# Nanobody variants against an Oceanobacillus cupin

Target, cupin from Oceanobacillus: MKIISFEKEYGAFIDTKTTKFTSNRILMDANEIRMGYMYLGNDDKIPFHEALADQLFMIVSGEGWVCGEDENRISLSSGKAAFWKKGEFHAAGTDSQMSALVIEGKNLNSQKVPVLKNVITSY

Starting nanobody, numbered sequentially rather than by an antibody scheme: QLQLVESGGGLVQAGGSLRLSCTASGSAYAMGWFRQGPGKEREFVAYIHVESGTTYYADSVKGRFTISRDNAKNTLYLQMNSLKSEDTAVYYCAAIDGGPFYGYNVWGKGTRVTVSS

Here is the predicted structure of the unmutated complex.
Amino acid sequence: MKIISFEKEYGAFIDTKTTKFTSNRILMDANEIRMGYMYLGNDDKIPFHEALADQLFMIVSGEGWVCGEDENRISLSSGKAAFWKKGEFHAAGTDSQMSALVIEGKNLNSQKVPVLKNVITSY
Amino acid sequence: QLQLVESGGGLVQAGGSLRLSCTASGSAYAMGWFRQGPGKEREFVAYIHVESGTTYYADSVKGRFTISRDNAKNTLYLQMNSLKSEDTAVYYCAAIDGGPFYGYNVWGKGTRVTVSS
């Protein structure tokens, strides 16, 4: 499991004559992508199971926890994501609420998913 | 919709053996066993990927429990050997039936296992 940041401080600053913003490029070039937006309420969880594809679990709002194969919960908030390789056992949940964008695909890497360069911690 | 029915729970002495069964109304991507002891959260026990047969076990049951599946009967098994009092729980069959990021979306009602000392 890797913890990824898509917070502003990890983004690229774009400054043109007409445009200013900071950007984290999430998905550039990939085939057979599945995407979903999930809403978890109080004490909701996705129980421990195998990742059937490479998975990026991006917390968009609220707070929750994730774990890998050691089942040790890591607290995460909006702007953080977990990345699991195909075959990794994992779970996620929240004690309050969170929403997450989930991206799954074959052989996700930093060329296809540039935000994967923003590794905070590997577990 | 896929339905799961557990059976085979009961009272057994410590050091004994018990086999749980879970009959499924159809196929799934993966299946597993979970358990809930008195006053505890539901915890993972064992997992099987239906197509490949790949298995995974919680550390607390490795070497004592074996998950298996009869594909022709759509039946999941949990062979429990060298039972301990801490194995006392309601055991739940679960399946991953819809897309990968949904996790376990089908659950049985559970079967009670009591291990006496």

All structures and binding outcomes here are predicted, not measured.

## Tyr56→Trp + Pro100→Val + Phe101→Leu + Tyr104→His

Four binder contacts change: Tyr56 lies against target Phe48 and Phe89, Pro100 against Arg34 and Leu52, Phe101 against Gly36, Val102 and Glu104, and Tyr104 against Pro47 and His49. The variant is expected to bind more weakly than its parent, the starting design. No reliable pose emerges, and no single substitution can be blamed.

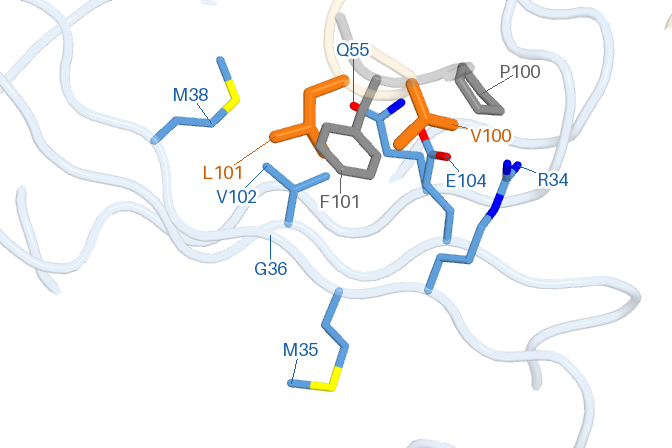
Phe101→Leu and Pro100→Val near target Arg34, Gly36 and Val102, with old side chains gray, new ones orange and target residues blue. Here and below, any dashes link polar atoms that lie close in one sampled model; the text counts only contacts that most of the models share.

## Tyr104→Phe

This removes only the hydroxyl of binder Tyr104, a residue that contacts target Pro47 and His49 and hydrogen-bonds to the Phe48 backbone. The calculation disfavors it. The pose becomes uncertain, suggesting that an aromatic ring alone is insufficient here.

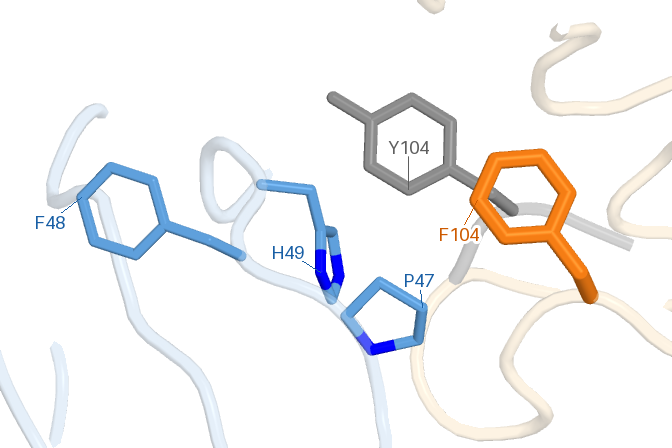
Tyr104→Phe beside target Pro47, Phe48 and His49.

## Tyr47→Ser + Phe101→Gly + Gly103→Glu + Tyr104→Asp

The binder gains two acids and loses three rings, including Tyr47, which contacts target Glu50 and Phe89. The variant is inferior by the score. It has no dependable placement, plausibly because so much packing surface is gone.

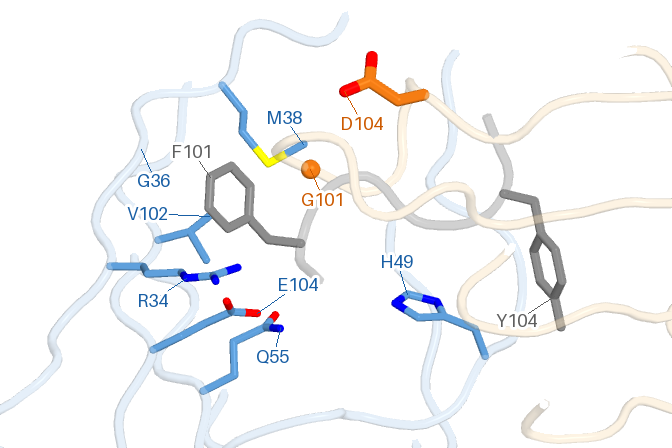
Phe101→Gly and Tyr104→Asp laid onto the parent's pose, near target Gly36, His49 and Val102.

## Phe101→Leu + Tyr104→Trp

The binder side chain on target Gly36 and Val102 shrinks, while the one on target Pro47 and His49 grows. The pair is expected to reduce affinity. The model is too uncertain to show why.

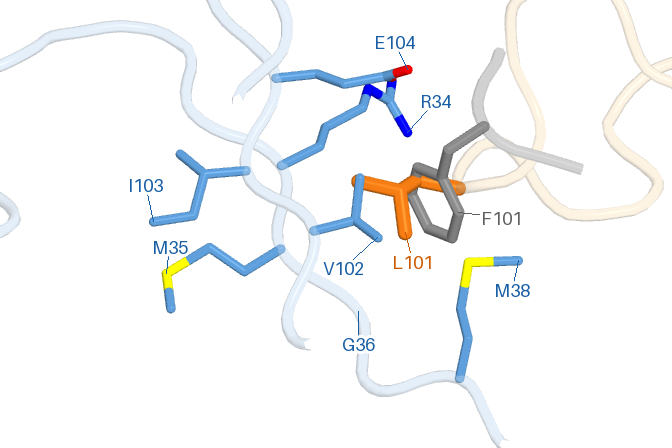
Phe101→Leu near target Gly36, Val102 and Glu104.

## Tyr47→Val

Binder Tyr47 hydrogen-bonds to target Glu50 and rests against it and Phe89. Valine is disfavored by the calculation. No clear pose results; a short, nonpolar side chain probably cannot replace tyrosine's reach or hydrogen bond.

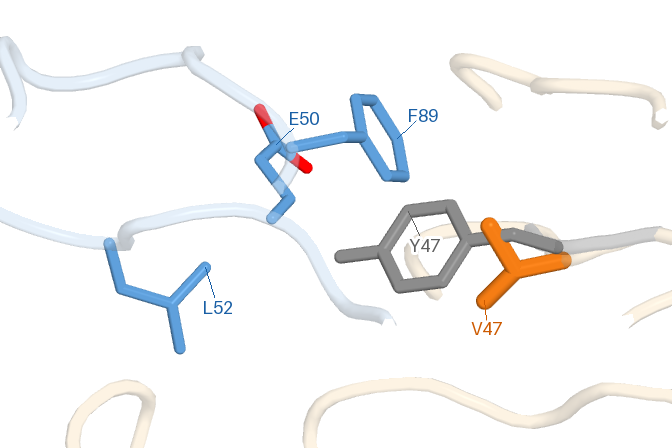
Tyr47→Val laid onto the parent's pose, near target Glu50, Leu52 and Phe89.

## His49→Asn

The binder's His49 only grazes target Glu50 and Leu52. Asparagine is expected to enhance affinity greatly, and this variant becomes the parent. Asn49 hydrogen-bonds to target Glu50, while binder Tyr104 gains packing against target Phe48, and binder Trp107 against target Pro47. The compact amide probably fits beside the carboxylate better than the ring does.

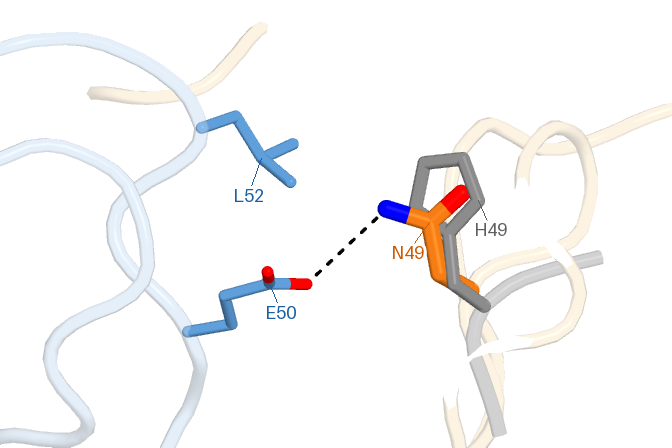
His49→Asn beside target Glu50 and Leu52.

## Tyr29→Asp + Ile96→Arg + Phe101→Leu + Tyr102→Phe

Binder Tyr29 and Tyr102 skim target Leu52 and Ile46, respectively. Ile96 meets target His49, and Phe101 covers target residues 34–36, Val102 and Glu104. The variant is about level by the score, so the parent stays.

Arg96 forms a salt bridge with target Glu104 but approaches the like-charged Arg34. Phe102 packs among target residues including Met38, Phe57 and Trp84, while Leu101 loses target Val102 and Glu104. Gains and losses may cancel.

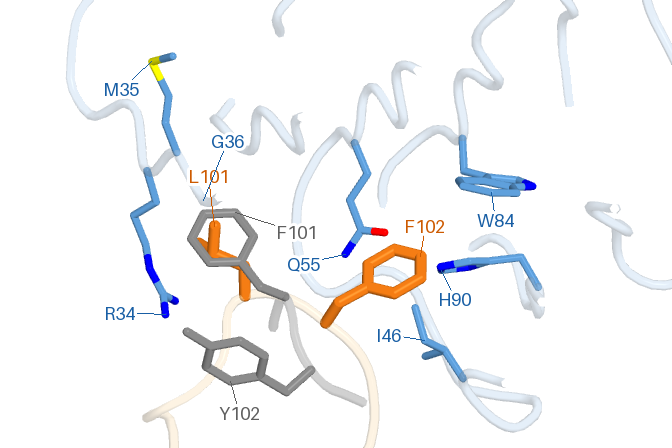
Phe101→Leu and Tyr102→Phe near target Arg34, Gly36, Ile46 and Trp84.

## Tyr29→Lys + Tyr47→Ile + Tyr56→Leu + Pro100→Tyr

Binder Tyr47 and Tyr56 both touch target Phe89, Pro100 meets target Arg34 and Leu52, and Tyr29 brushes that leucine. The variant is expected to be a much weaker binder. Its placement is unresolved; losing Tyr47 may contribute, given the valine result.

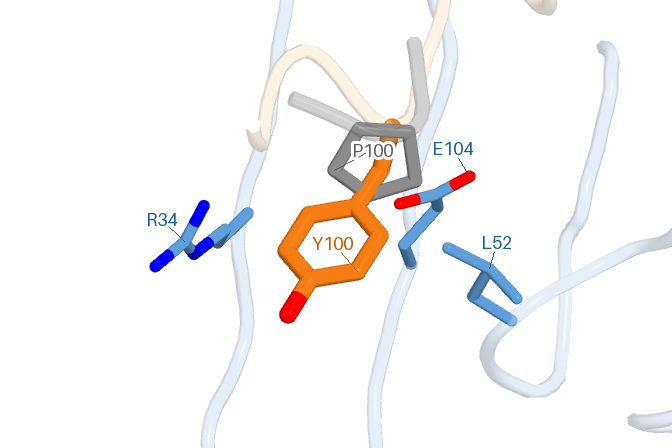
Pro100→Tyr near target Arg34, Leu52 and Glu104.

## Ala30→Leu + Phe101→Leu + Gly103→Glu + Tyr104→Trp

The earlier pair at binder positions 101 and 104 returns with changes to Ala30, which has no steady contact, and Gly103, which grazes target Ile46 and His49. The calculation strongly disfavors the set. As with the pair alone, there is no trustworthy pose to explain it.

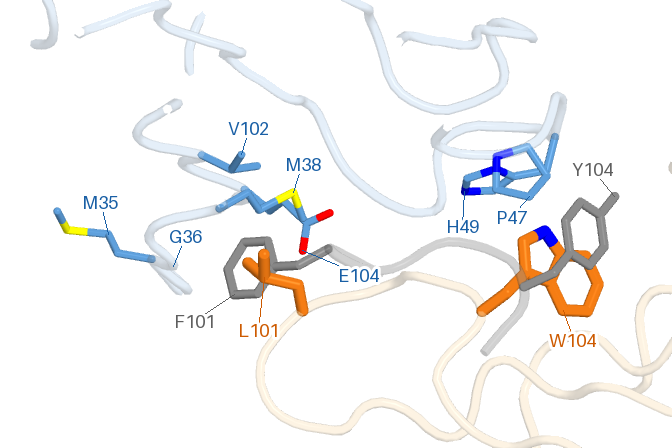
Phe101→Leu and Tyr104→Trp near target Gly36, Pro47, His49 and Val102.

## Asn49→Asp + Tyr56→Phe

Binder Asn49 hydrogen-bonds to target Glu50, and Tyr56 leans on target Phe48 and Phe89. These substitutions are expected to reduce affinity sharply. The pose is uncertain. Repulsion between Asp49 and target Glu50 is a plausible cause, though the missing hydroxyl may also matter.

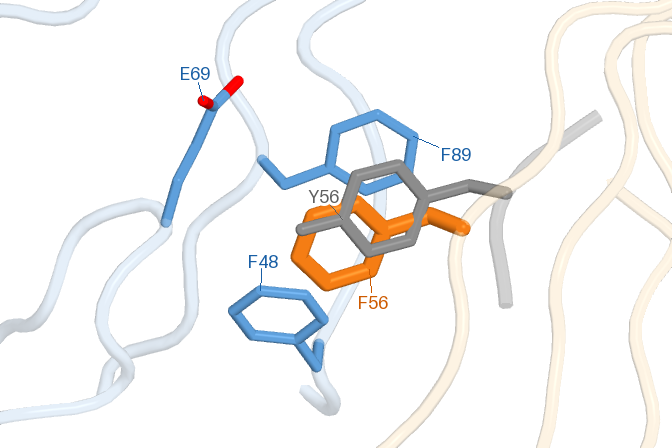
Tyr56→Phe near target Phe48, Glu69 and Phe89.

## Tyr104→Trp

Binder Tyr104 lies along target Pro47, Phe48 and His49. Tryptophan alone is far inferior by the score. No convincing pose remains, perhaps because this parent's loop cannot accommodate the larger ring.

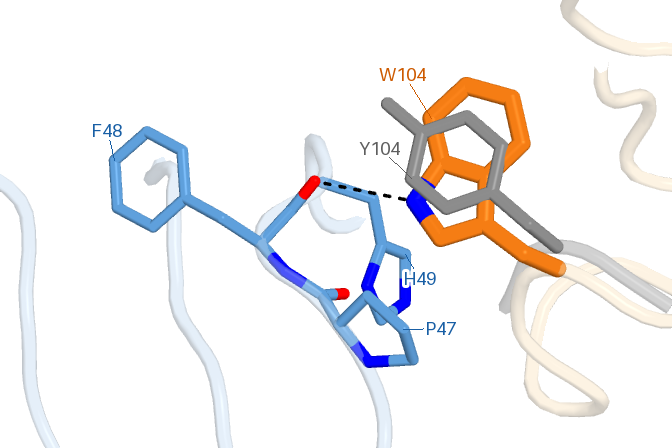
Tyr104→Trp beside target Pro47, Phe48 and His49.

## Phe101→Met

Binder Phe101 spans target strand residues 34–36, Val102 and Glu104. Methionine leaves predicted affinity essentially unchanged and is not carried forward. It keeps those contacts and adds a backbone hydrogen bond to target Glu104, suggesting that hydrophobic reach matters more than aromaticity.

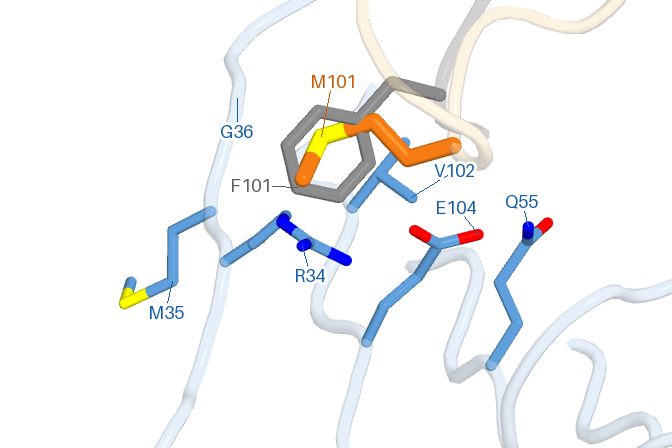
Phe101→Met near target Arg34, Gly36, Val102 and Glu104.

## Tyr47→Lys

A positive charge replaces the binder ring that contacts target Glu50 and Phe89. The variant is expected to bind far more weakly. It cannot be placed reliably; a complementary charge apparently does not make up for tyrosine's packing and hydrogen bond.

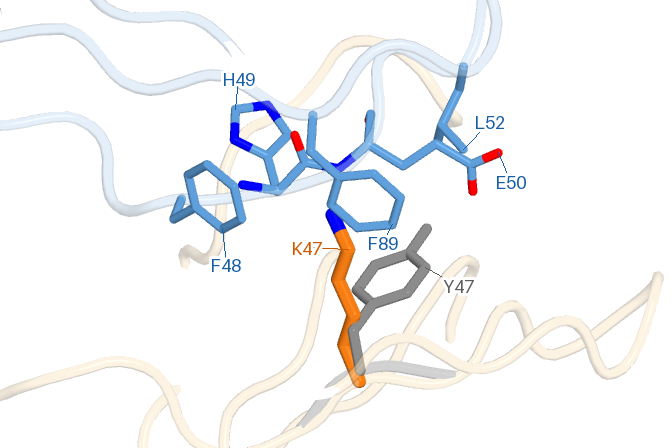
Tyr47→Lys laid onto the parent's pose, near target Glu50 and Phe89.

## Tyr29→Asp + Asp97→Thr + Gly103→Ile + Tyr104→Trp

Of these binder residues, only Tyr104 makes substantial contact, with target residues 47–49. The calculation has no clear preference, and the parent stays.

The pose shifts, leaving Ile103 and Trp104 without steady contacts. Binder Phe34, Glu41 and Phe44 lose target Pro47, Lys45 and Phe48, respectively, while Thr54 gains target Phe89. These contacts do not explain the tie.

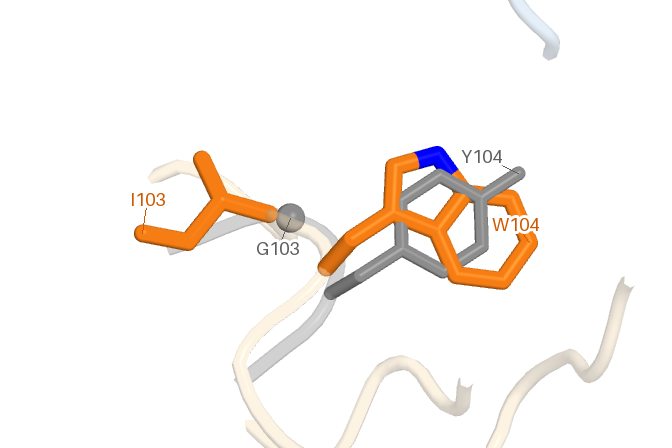
Tyr104→Trp and Gly103→Ile, with the parent laid onto the new pose and no target residue close enough to draw.

## Asp97→Thr + Tyr102→Phe

Binder Asp97 has no steady contact, and Tyr102 only brushes target Ile46. The variant is superior by the score and becomes the parent. Phe102 packs against target Glu104 and makes a backbone hydrogen bond to target His49, while Thr97 still lacks a partner. The loop may settle differently, but neither substitution is tested alone.

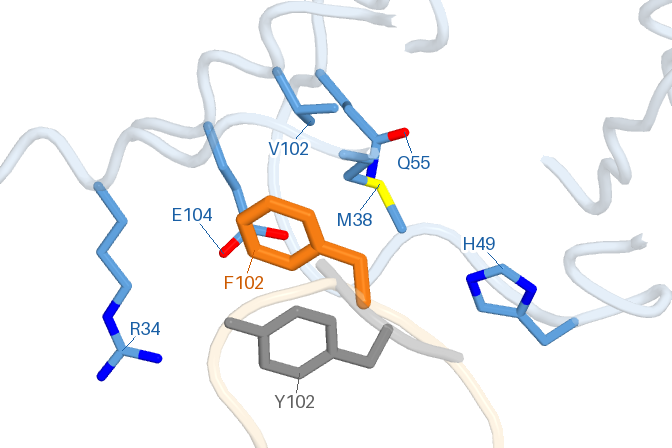
Tyr102→Phe near target Arg34, His49 and Glu104.

## Tyr29→Pro + Tyr104→Trp

Binder Tyr29 skims target Leu52, and Tyr104 lines target residues 47–49. The pair is expected to reduce affinity greatly. Both new residues preserve those contacts, but binder Tyr56 loses a hydrogen bond that this parent makes to the target Glu69 backbone. That alone hardly explains so large a drop.

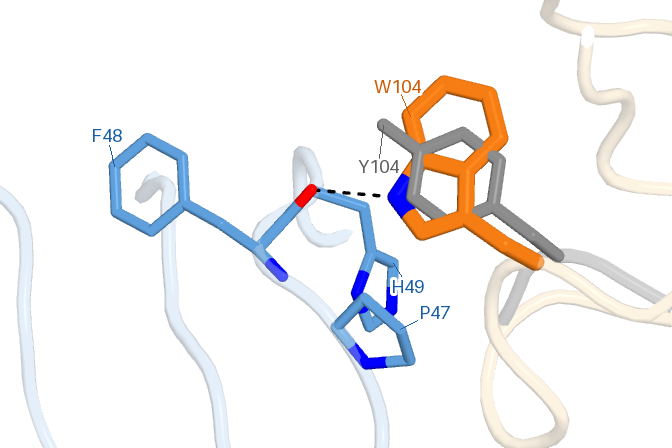
Tyr104→Trp near target Pro47, Phe48 and His49.

## Tyr56→Lys + Gly103→Ile + Tyr104→Trp + Asn105→Asp

Binder Tyr56 touches target Phe48, Phe89 and the Glu69 backbone. Gly103 grazes target Ile46 and His49, Tyr104 lines target residues 47–49, and Asn105 has no steady contact. The variant is expected to be a stronger binder and becomes the parent.

Lys56 keeps both phenylalanine contacts and forms a salt bridge with target Glu69. Ile103 packs against target Ile46, and Trp104 retains the hydrogen bond to the target Phe48 backbone. Binder Gly98 and Gly99 gain backbone hydrogen bonds to target Arg34. Together these gains may offset a tryptophan that is disfavored alone, though none is isolated.

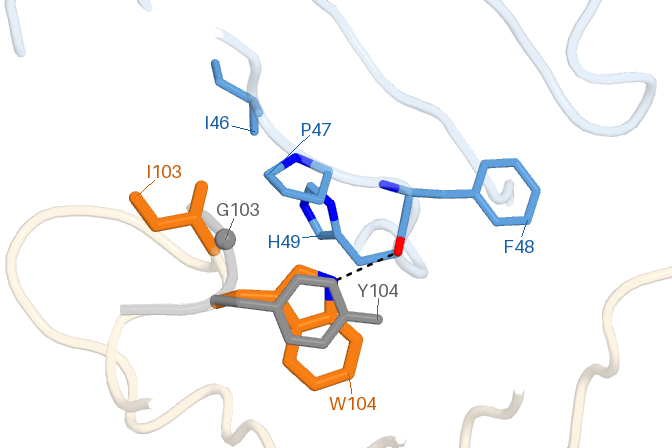
Tyr104→Trp and Gly103→Ile beside target Ile46, Pro47, Phe48 and His49.

## Tyr47→Arg + Trp104→Tyr

Binder Tyr47 contacts target Glu50 and Phe89, while Trp104 sits on target Pro47 and His49. The calculation strongly disfavors this pair. No credible pose is found. Earlier losses at position 47 point to the arginine, although the return to Tyr104 may contribute.

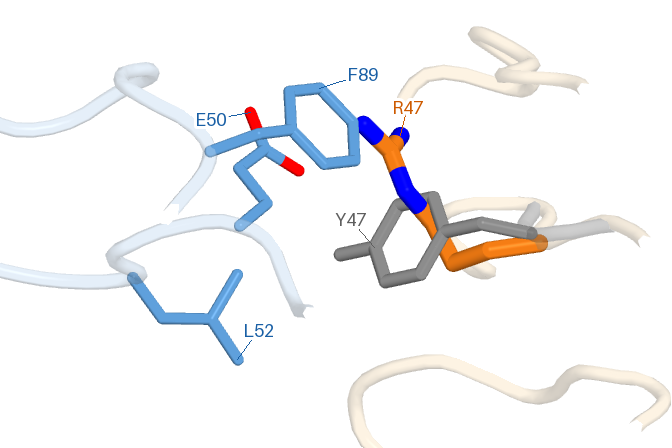
Tyr47→Arg laid onto the parent's pose, near target Glu50, Leu52 and Phe89.

## Final design

The best design carries His49→Asn + Tyr56→Lys + Asp97→Thr + Tyr102→Phe + Gly103→Ile + Tyr104→Trp + Asn105→Asp. It is far superior to the start by the score, and its interface is predicted with moderate confidence.

Final sequence: QLQLVESGGGLVQAGGSLRLSCTASGSAYAMGWFRQGPGKEREFVAYINVESGTTKYADSVKGRFTISRDNAKNTLYLQMNSLKSEDTAVYYCAAITGGPFFIWDVWGKGTRVTVSS

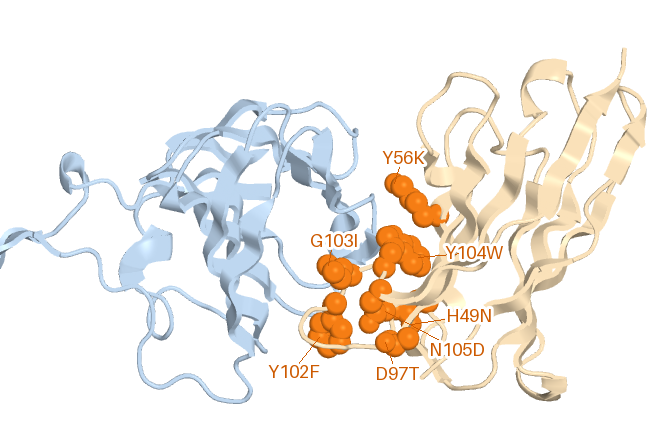
The final complex, with the target pale blue, the binder pale orange and side chains that differ from the start as orange spheres.

## What the predictions favor

Around target Glu50, the predictions favor neutral hydrogen-bond donors: binder Tyr47, which also covers target Phe89, and Asn49, the only substitution to bring a gain on its own. Lysine at binder position 56 appears to suit target Phe48, Phe89 and Glu69 by combining a nonpolar stem with a charged tip. Binder Phe34, Phe44 and Glu41, never varied, meet target Pro47, Phe48 and Lys45.

In the binder's long loop, the favored design has backbone hydrogen bonds from positions 98–100 to target Arg34, followed by hydrophobic Phe101, Phe102 and Ile103. Methionine also appears tolerated at 101. Position 104 seems to need a large aromatic side chain able to donate a hydrogen bond: tyrosine in the earlier parents, or tryptophan with suitable accompanying substitutions.

The predictions argue against replacing binder Tyr47, stripping the loop of its rings, or changing Tyr104 alone to phenylalanine or tryptophan, and probably against placing an acid beside target Glu50.